The target is a bacterial SprT-like domain-containing protein: MAARFRYYNALLRMLKAECPAAFPVSVRRVKLAKLEGRCWKQGKKFHIQIDKSLDESRSMDVLIHEWAHARAWNHRLDEAKTDEAFNKLAHDAAWGVAYAEIYSHYEKQFTHTAVI

The starting binder is a nanobody, numbered sequentially along its chain: QVQLQESGGGLVQAGGSLRLSCAASGTTFSINSVGWYRQAPGKEREFVATIFRLGGTFYADSVKGRFTISRDNAKNTVYLQMNSLKPEDTAVYYCAVFRHGGDAKTYWGQGTQVTVSS

In silico complex, binder last:
């Protein structure tokens, strides 16, 4: 099984090369009981966790979502005291732009579509 | 309540084509990732294709180049165009929507049978 999650791994490489955040991003697949993924900042490092029970397609979807948080991170997120405050601040216009930018790179590298 | 309804399945000869549809109510496909999965008798459900929230697509290797997923936001419907069908594509095909938020949930349709004769 040499190519397990090969597209997920290729996506992760693309994100690191083409869509950097302000600080290094650590990504781990771990058991999450109530979430598909999460992103937080600790010092000058971002951490992303993705629920390990997800298949490759779902893992890629979640990875893009959480990476957009790291790329669009602002200092007000560091000060959010509740999940409600975080979610309100985290899904702003900057997140939407970061998400769209990631998607532009995704289309270039992953969509060798037969749709003509 | 989220409800998904697949249609377009049937019996087709190898090399033929079918188009599956998945219509949704109680949720909006334009803001969610939507996938197709399939399950043959006695086997685990397997991934076929997904269309992500902003329109990017991803396919299982076994269907790449033959199947195309697309979305019509005005009709709140996702399609799976299946070309060059093979007997090993025979399965019940399920539409799934992956809602985002704190309680991320997957909603499944009832399935539609696709049978490809040799």
């Amino acid at each position: 099984m040499a190519a397990r999650f090969r597209y997920y791994n290729a996506l992760l490489r693309m994100l690191k090369a083409e869509c950097p955040a302000a600080f290094p991003v650590s990504v781990r697949r771990v058991k999450l009981a109530k979430l598909e993924g999460r992103c937080w900042k600790q010092g000058k490092k971002f951490h992303i966790q993705i629920d390990k029970s997800l298949d490759e397609s779902r893992s890629m979807d979640v990875l893009i979502h959480e990476w957009a948080h790291a790329r669009a991170w602002n200092h007000r997120l560091d000060e959010a005291k509740t999940d409600e405050a975080f979610n309100k601040l985290a899904h702003d216009a900057a997140w939407g732009v970061a998400y769209a930018e990631i998607y532009s790179h995704y289309e270039k590298q992953f969509t060798h579509t037969a749709v003509i | 309540q989220v409800q998904l309804q697949e249609s377009g399945g049937g019996l087709v000869q190898a090399g033929g084509s079918l188009r599956l549809s998945c219509a949704a109510s109680g949720t909006t496909f334009s803001i969610n990732s939507v996938g197709w999965y399939r399950q043959a008798p006695g086997k685990e459900r397997e991934f076929v294709a997904t269309i992500f929230r902003l329109g990017g697509t991803f396919y299982a290797d076994s269907v790449k180049g033959r199947f195309t997923i697309s979305r019509d936001n005005a009709k709140n419907t996702v399609y799976l165009q299946m070309n060059s069908l093979k007997p090993e594509d025979t399965a019940v095909y399920y539409c799934a929507v992956f809602r985002h938020g704190g309680d991320a949930k997957t909603y499944w349709g009832q399935g539609t049978q696709v049978t490809v004769s040799s």

All structures and binding changes here are computed predictions, with no confirmation by measurement.

The binder's Ser33, in CDR1, hydrogen-bonds to target Asp61, while its Arg99, in CDR3, has no stable target contact. How does a Ser33Gln, Arg99Ala mutant stack up against the starting design, our incumbent?

Result: Far behind it in predicted binding. The mutant cannot be placed reliably on the target, and this pair alone does not show which substitution is responsible.

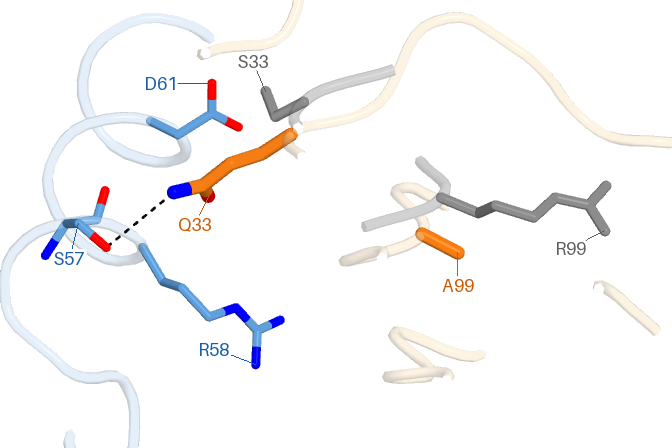
Ser33Gln and Arg99Ala, with old side chains in gray, new ones in orange, and target Ser57, Arg58 and Asp61 in blue. Dashes in these pictures mark polar contacts in a single prediction; some don't hold up in repeat predictions, and the text doesn't count them.

Imagine a binder that differs from the incumbent only by Ser33Gln, replacing the serine that bonds to target Asp61. How would its affinity compare?

Result: Lower predicted affinity. Gln33 hydrogen-bonds to the backbone of target Ser57 and lies against Arg58 and Asp61. Binder Phe52 gains target Met60, and binder Arg53 leaves target Tyr99 for Asp61, making a backbone hydrogen bond. These contacts do not explain the loss. The previous mutant's steeper fall suggests that Arg99Ala adds a cost.

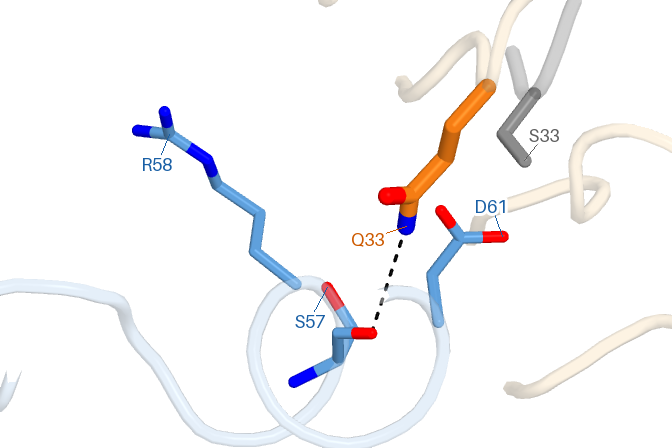
Ser33Gln beside target Ser57, Arg58 and Asp61.

Consider Phe52Lys, in CDR2, where the binder's ring rests against target Asp61, Tyr103 and Tyr106. Does it raise, lower or preserve binding?

Result: It lowers predicted binding. Lys52 forms a salt bridge with target Asp61 and a hydrogen bond to Ser57, but the binder shifts and its Thr57 loses a backbone hydrogen bond to target Tyr106. The new polar links apparently cannot replace the ring's fit against the tyrosines.

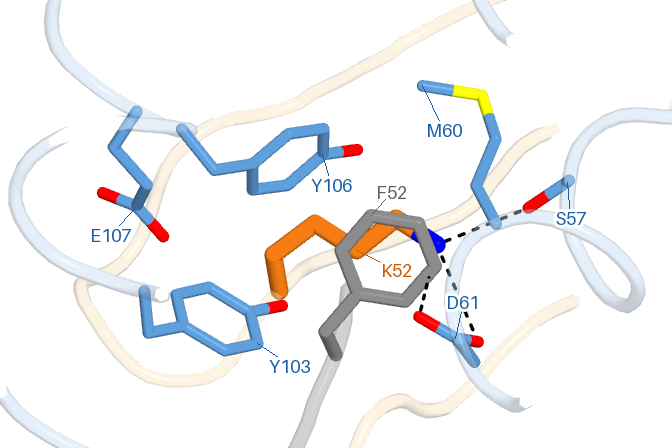
Phe52Lys among target Ser57, Asp61, Tyr103 and Tyr106.

Ser33Gln again replaces the binder serine bonded to target Asp61, now with Asp103Ser at a CDR3 position lacking steady contact. Tighter or looser binding?

Result: Much looser, by prediction, with no dependable binding arrangement. The drop exceeds that of Ser33Gln alone, so binder Asp103 may matter indirectly, perhaps by shaping its loop.

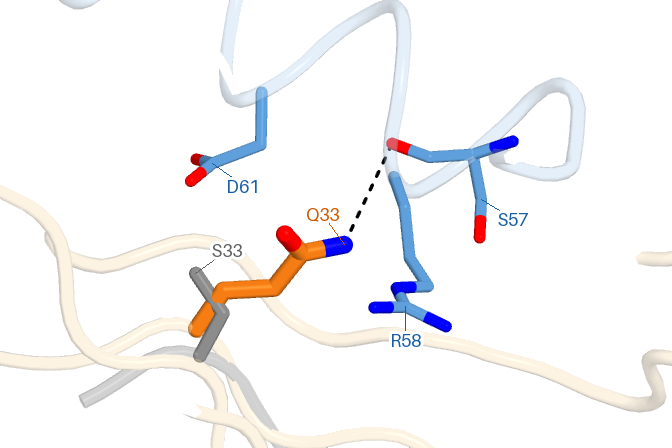
The Ser33Gln site with target Ser57, Arg58 and Asp61.

Binder Leu54, in CDR2, sits against target Tyr99, Ala100 and Tyr103. Does Leu54Lys leave the target bound more firmly?

Result: No, far less firmly in the prediction, and the binder's placement becomes uncertain. A long, charged side chain is probably hard to accommodate on this largely nonpolar patch.

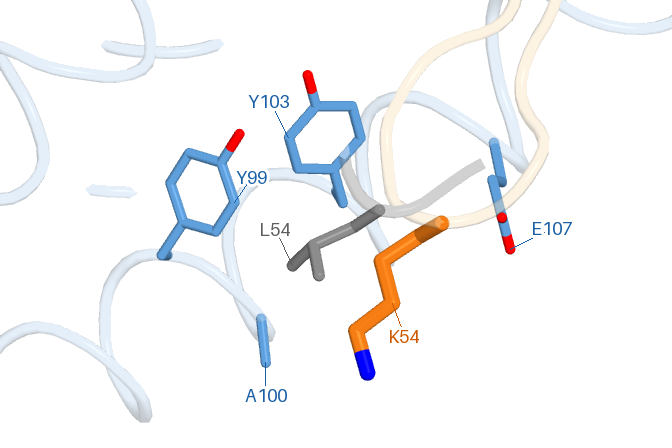
Leu54Lys near target Tyr99, Ala100, Tyr103 and Glu107.

Binder Phe58, in CDR2, contacts target Tyr7, Glu56, Ser57 and Met60. How does Phe58Tyr measure up to the incumbent?

Result: Far behind in computed binding, with no trustworthy model of the complex. Tyrosine adds only a hydroxyl, which suggests the site lacks either room or a hydrogen-bonding partner for it.

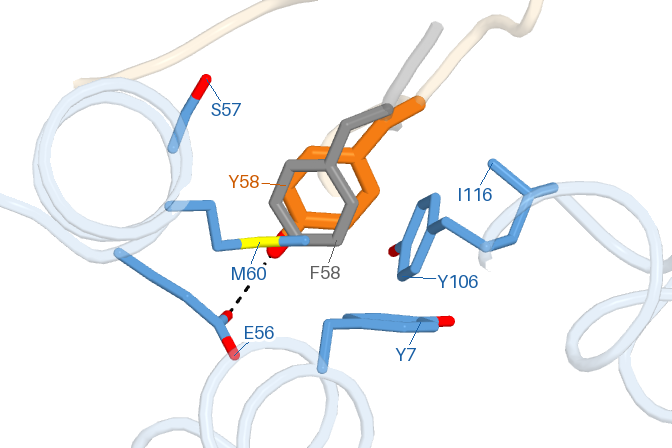
Phe58Tyr with target Tyr7, Glu56, Ser57 and Met60.

Imagine combining Phe52Gln and Phe58Met, removing one binder ring from target Asp61, Tyr103 and Tyr106 and another from the patch around Tyr7 and Met60. How would affinity compare?

Result: Much lower modelled affinity. Gln52 hydrogen-bonds to target Tyr106, and Met58 retains target Tyr7, Glu56 and Met60. However, the binder moves, breaking the hydrogen bonds from its Thr57 to target Tyr106 and from its own Asp61 to target Tyr7. Flexible chains may seat it less well than rings, though their separate effects are unresolved.

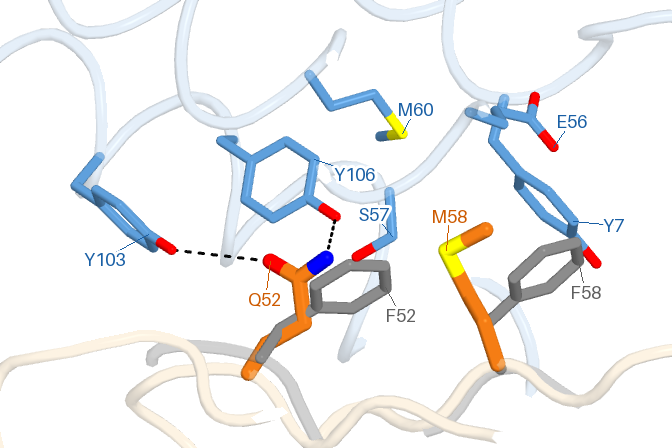
Phe52Gln and Phe58Met near target Tyr7, Met60, Tyr103 and Tyr106, with the old binder laid onto the new pose.

Consider Thr57Trp, at the CDR2 residue that makes a backbone hydrogen bond to target Tyr106. Does binding rise, fall or hold?

Result: Predicted binding falls sharply, and no convincing bound position emerges. Although a backbone bond needs no particular side chain, the bulky indole may disturb the loop's close approach.

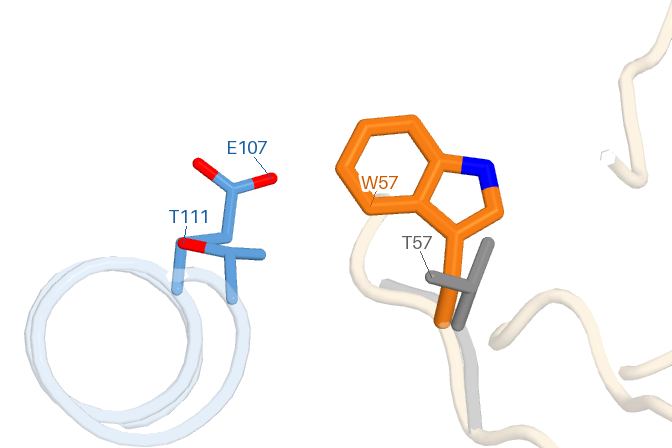
Thr57Trp beside target Glu107 and Thr111.

Binder Arg53, in CDR2, leans on target Tyr99. Tighter or looser binding after Arg53Ile?

Result: Neither, really, as predicted, so the incumbent stays. Ile53 only grazes the tyrosine, suggesting that this contact contributes little here.

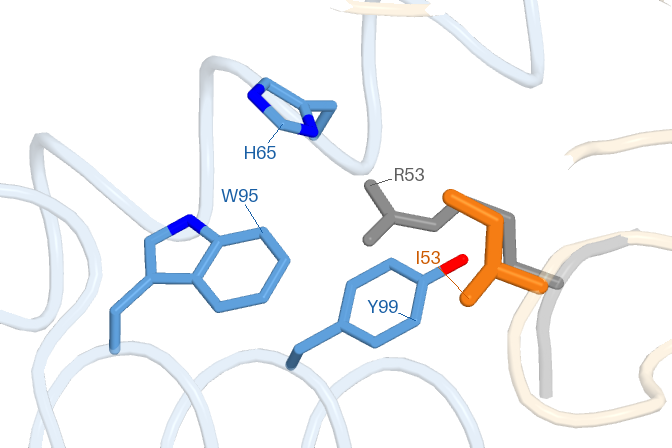
Arg53Ile with target His65, Trp95 and Tyr99.

Phe58Asn puts a small amide where the binder's ring meets target Tyr7, Glu56, Ser57 and Met60. Is the target held more firmly?

Result: No, it is predicted to be held far less firmly, in no well-defined orientation. Asparagine likely offers too little nonpolar surface to cover target Tyr7 and Met60.

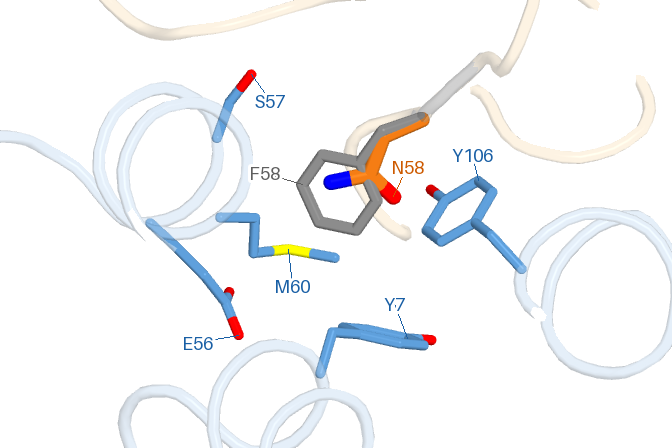
Phe58Asn laid onto the earlier design's pose, near target Tyr7, Glu56, Ser57 and Met60.

Binder Phe52 touches target Asp61, Tyr103 and Tyr106, while binder Phe98, in CDR3, rests on target Arg58. Where does a Phe52Trp, Phe98Leu mutant stand against the incumbent?

Result: Far behind in predicted binding, and its contacts cannot be assigned reliably. Tryptophan may crowd its site, or leucine may lack the flat face that suits arginine; the pair cannot distinguish these possibilities.

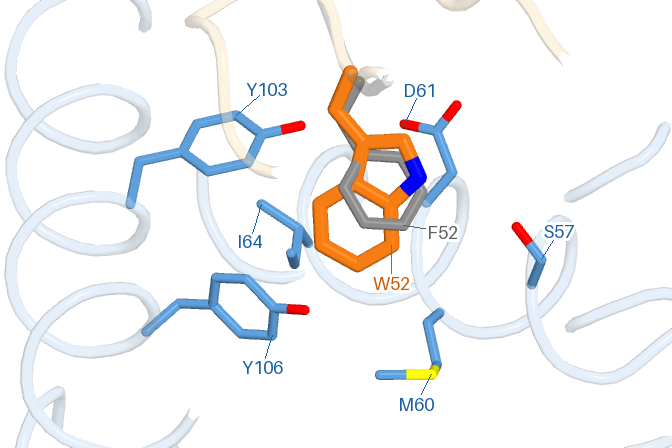
The Phe52Trp site among target Met60, Asp61, Ile64, Tyr103 and Tyr106.

Imagine only Phe52Ile, which keeps a hydrophobic binder residue where the ring meets target Asp61, Tyr103 and Tyr106. What happens to affinity?

Result: Much lower computed affinity. Of those partners, Ile52 keeps only Tyr106. The binder shifts, and although its Arg53 gains a salt bridge with target Glu107, the packing against target Tyr99 and the backbone bond to Tyr106 disappear. The ring's shape seems to matter beyond its hydrophobicity.

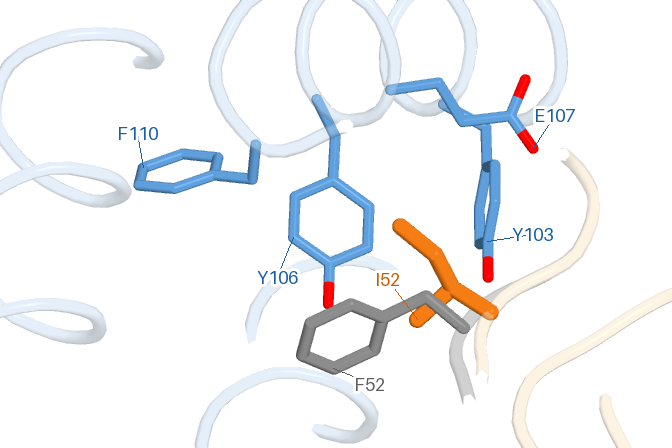
Phe52Ile near target Tyr103, Tyr106, Glu107 and Phe110, with the old binder laid onto the new pose.

Consider Phe29Leu with Leu54Gly. Binder Phe29, in CDR1, makes no lasting target contact, whereas Leu54 lies on target Tyr99, Ala100 and Tyr103. Does the pair raise, lower or preserve binding?

Result: It raises predicted binding, and both substitutions carry forward in a new incumbent. Leu29 also lacks steady contact, and Gly54 just brushes the two tyrosines. Glycine may let CDR2 settle more comfortably, or Leu29 may adjust CDR1, but the contacts do not explain the gain and neither substitution is tested alone.

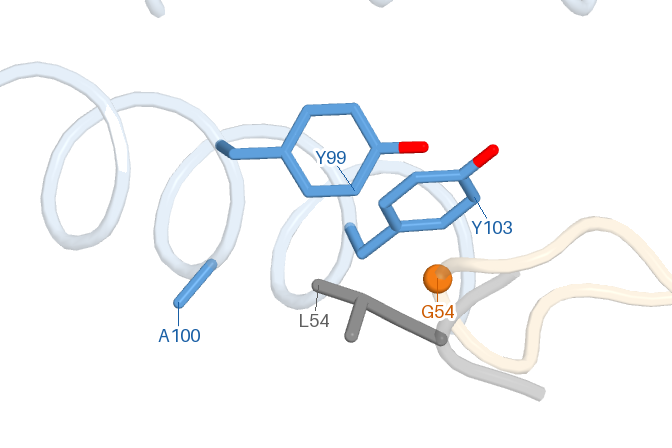
The Leu54Gly site with target Tyr99, Ala100 and Tyr103.

Binder Phe58 meets target Tyr7, Glu56, Ser57 and Met60, while binder His100, in CDR3, only skims target Glu36, Arg58 and Asp61. Tighter or looser after Phe58Trp and His100Trp?

Result: Predicted to be far looser than the new incumbent, with no clear docking position. Either indole could be too bulky for its surroundings.

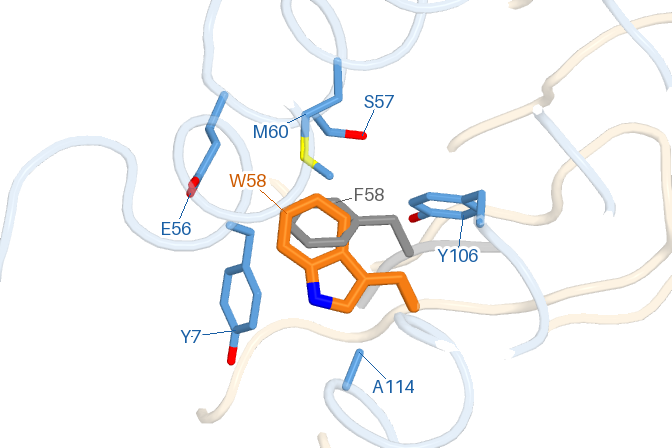
The Phe58Trp site with target Tyr7, Glu56, Ser57 and Met60.

Binder Ser33 hydrogen-bonds to target Asp61, and binder Thr57 makes its backbone bond to target Tyr106. Do Ser33Tyr and Thr57Ser together give a firmer hold?

Result: No, the expected hold is much weaker, and the complex is too uncertain to read. Tyrosine may crowd the target helix, or losing threonine's methyl may loosen CDR2; neither can be singled out.

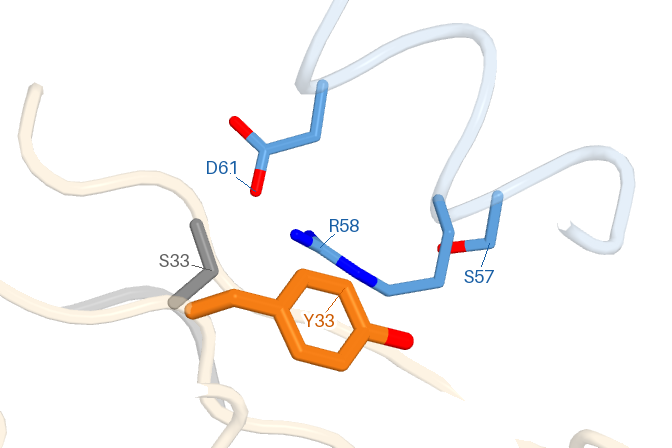
Ser33Tyr laid onto the earlier design's pose, beside target Ser57, Arg58 and Asp61.

With Leu29 and Gly54 in place, binder Ser33 still bonds to target Asp61. How does Ser33Gln stack up against this incumbent?

Result: Ahead of it in predicted binding, so Gln33 is kept. It hydrogen-bonds to the backbone of target Ser57 and lies against Arg58 and Asp61. Binder Phe52 gains target Met60, and binder Arg53 trades target Tyr99 for Asp61. The same changes accompany a loss in the starting design, so they do not explain the reversal. Leu29, Gly54 or both may let the loops accommodate glutamine with less strain.

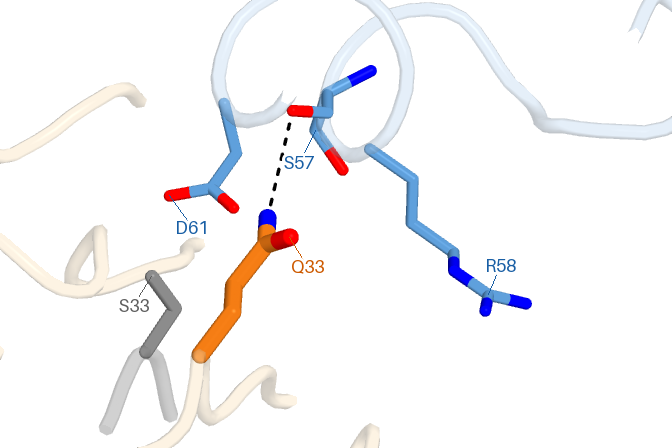
Ser33Gln with target Ser57, Arg58 and Asp61.

The best design overall carries Phe29Leu, Ser33Gln and Leu54Gly and is predicted to bind far better than the start: QVQLQESGGGLVQAGGSLRLSCAASGTTLSINQVGWYRQAPGKEREFVATIFRGGGTFYADSVKGRFTISRDNAKNTVYLQMNSLKPEDTAVYYCAVFRHGGDAKTYWGQGTQVTVSS

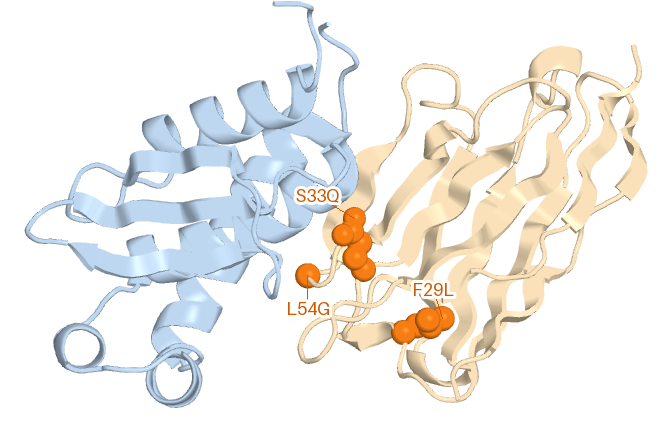
The final complex, with the target in pale blue, the binder in pale orange and the changed side chains as orange spheres.

The predictions favor a binder with phenylalanine at positions 52 and 58. Phe52 covers target Met60, Asp61, Tyr103 and Tyr106, while Phe58 covers target Tyr7, Ser57 and Met60. Every mutant replacing either ring fares worse, even with another aromatic. They also favor glycine at 54 together with leucine at 29 and, with those in place, glutamine at 33 to reach the backbone of target Ser57.

In the final model, backbone hydrogen bonds link binder Gly54 to target Tyr99 and Tyr103, and binder Thr57 to target Tyr106. Binder Arg53, replaceable by isoleucine at the start, now forms a salt bridge with target Asp61. Around this core, binder Tyr37 bonds to target Asp55, binder Asp61 pairs with target Arg6 and Tyr7, and binder Phe98 rests on target Arg58, though none of these is tested alone.

The predictions discourage lysine at binder positions 52 and 54 and tryptophan at 57. They also suggest caution in replacing binder Arg99 or Asp103, despite their lack of steady target contacts.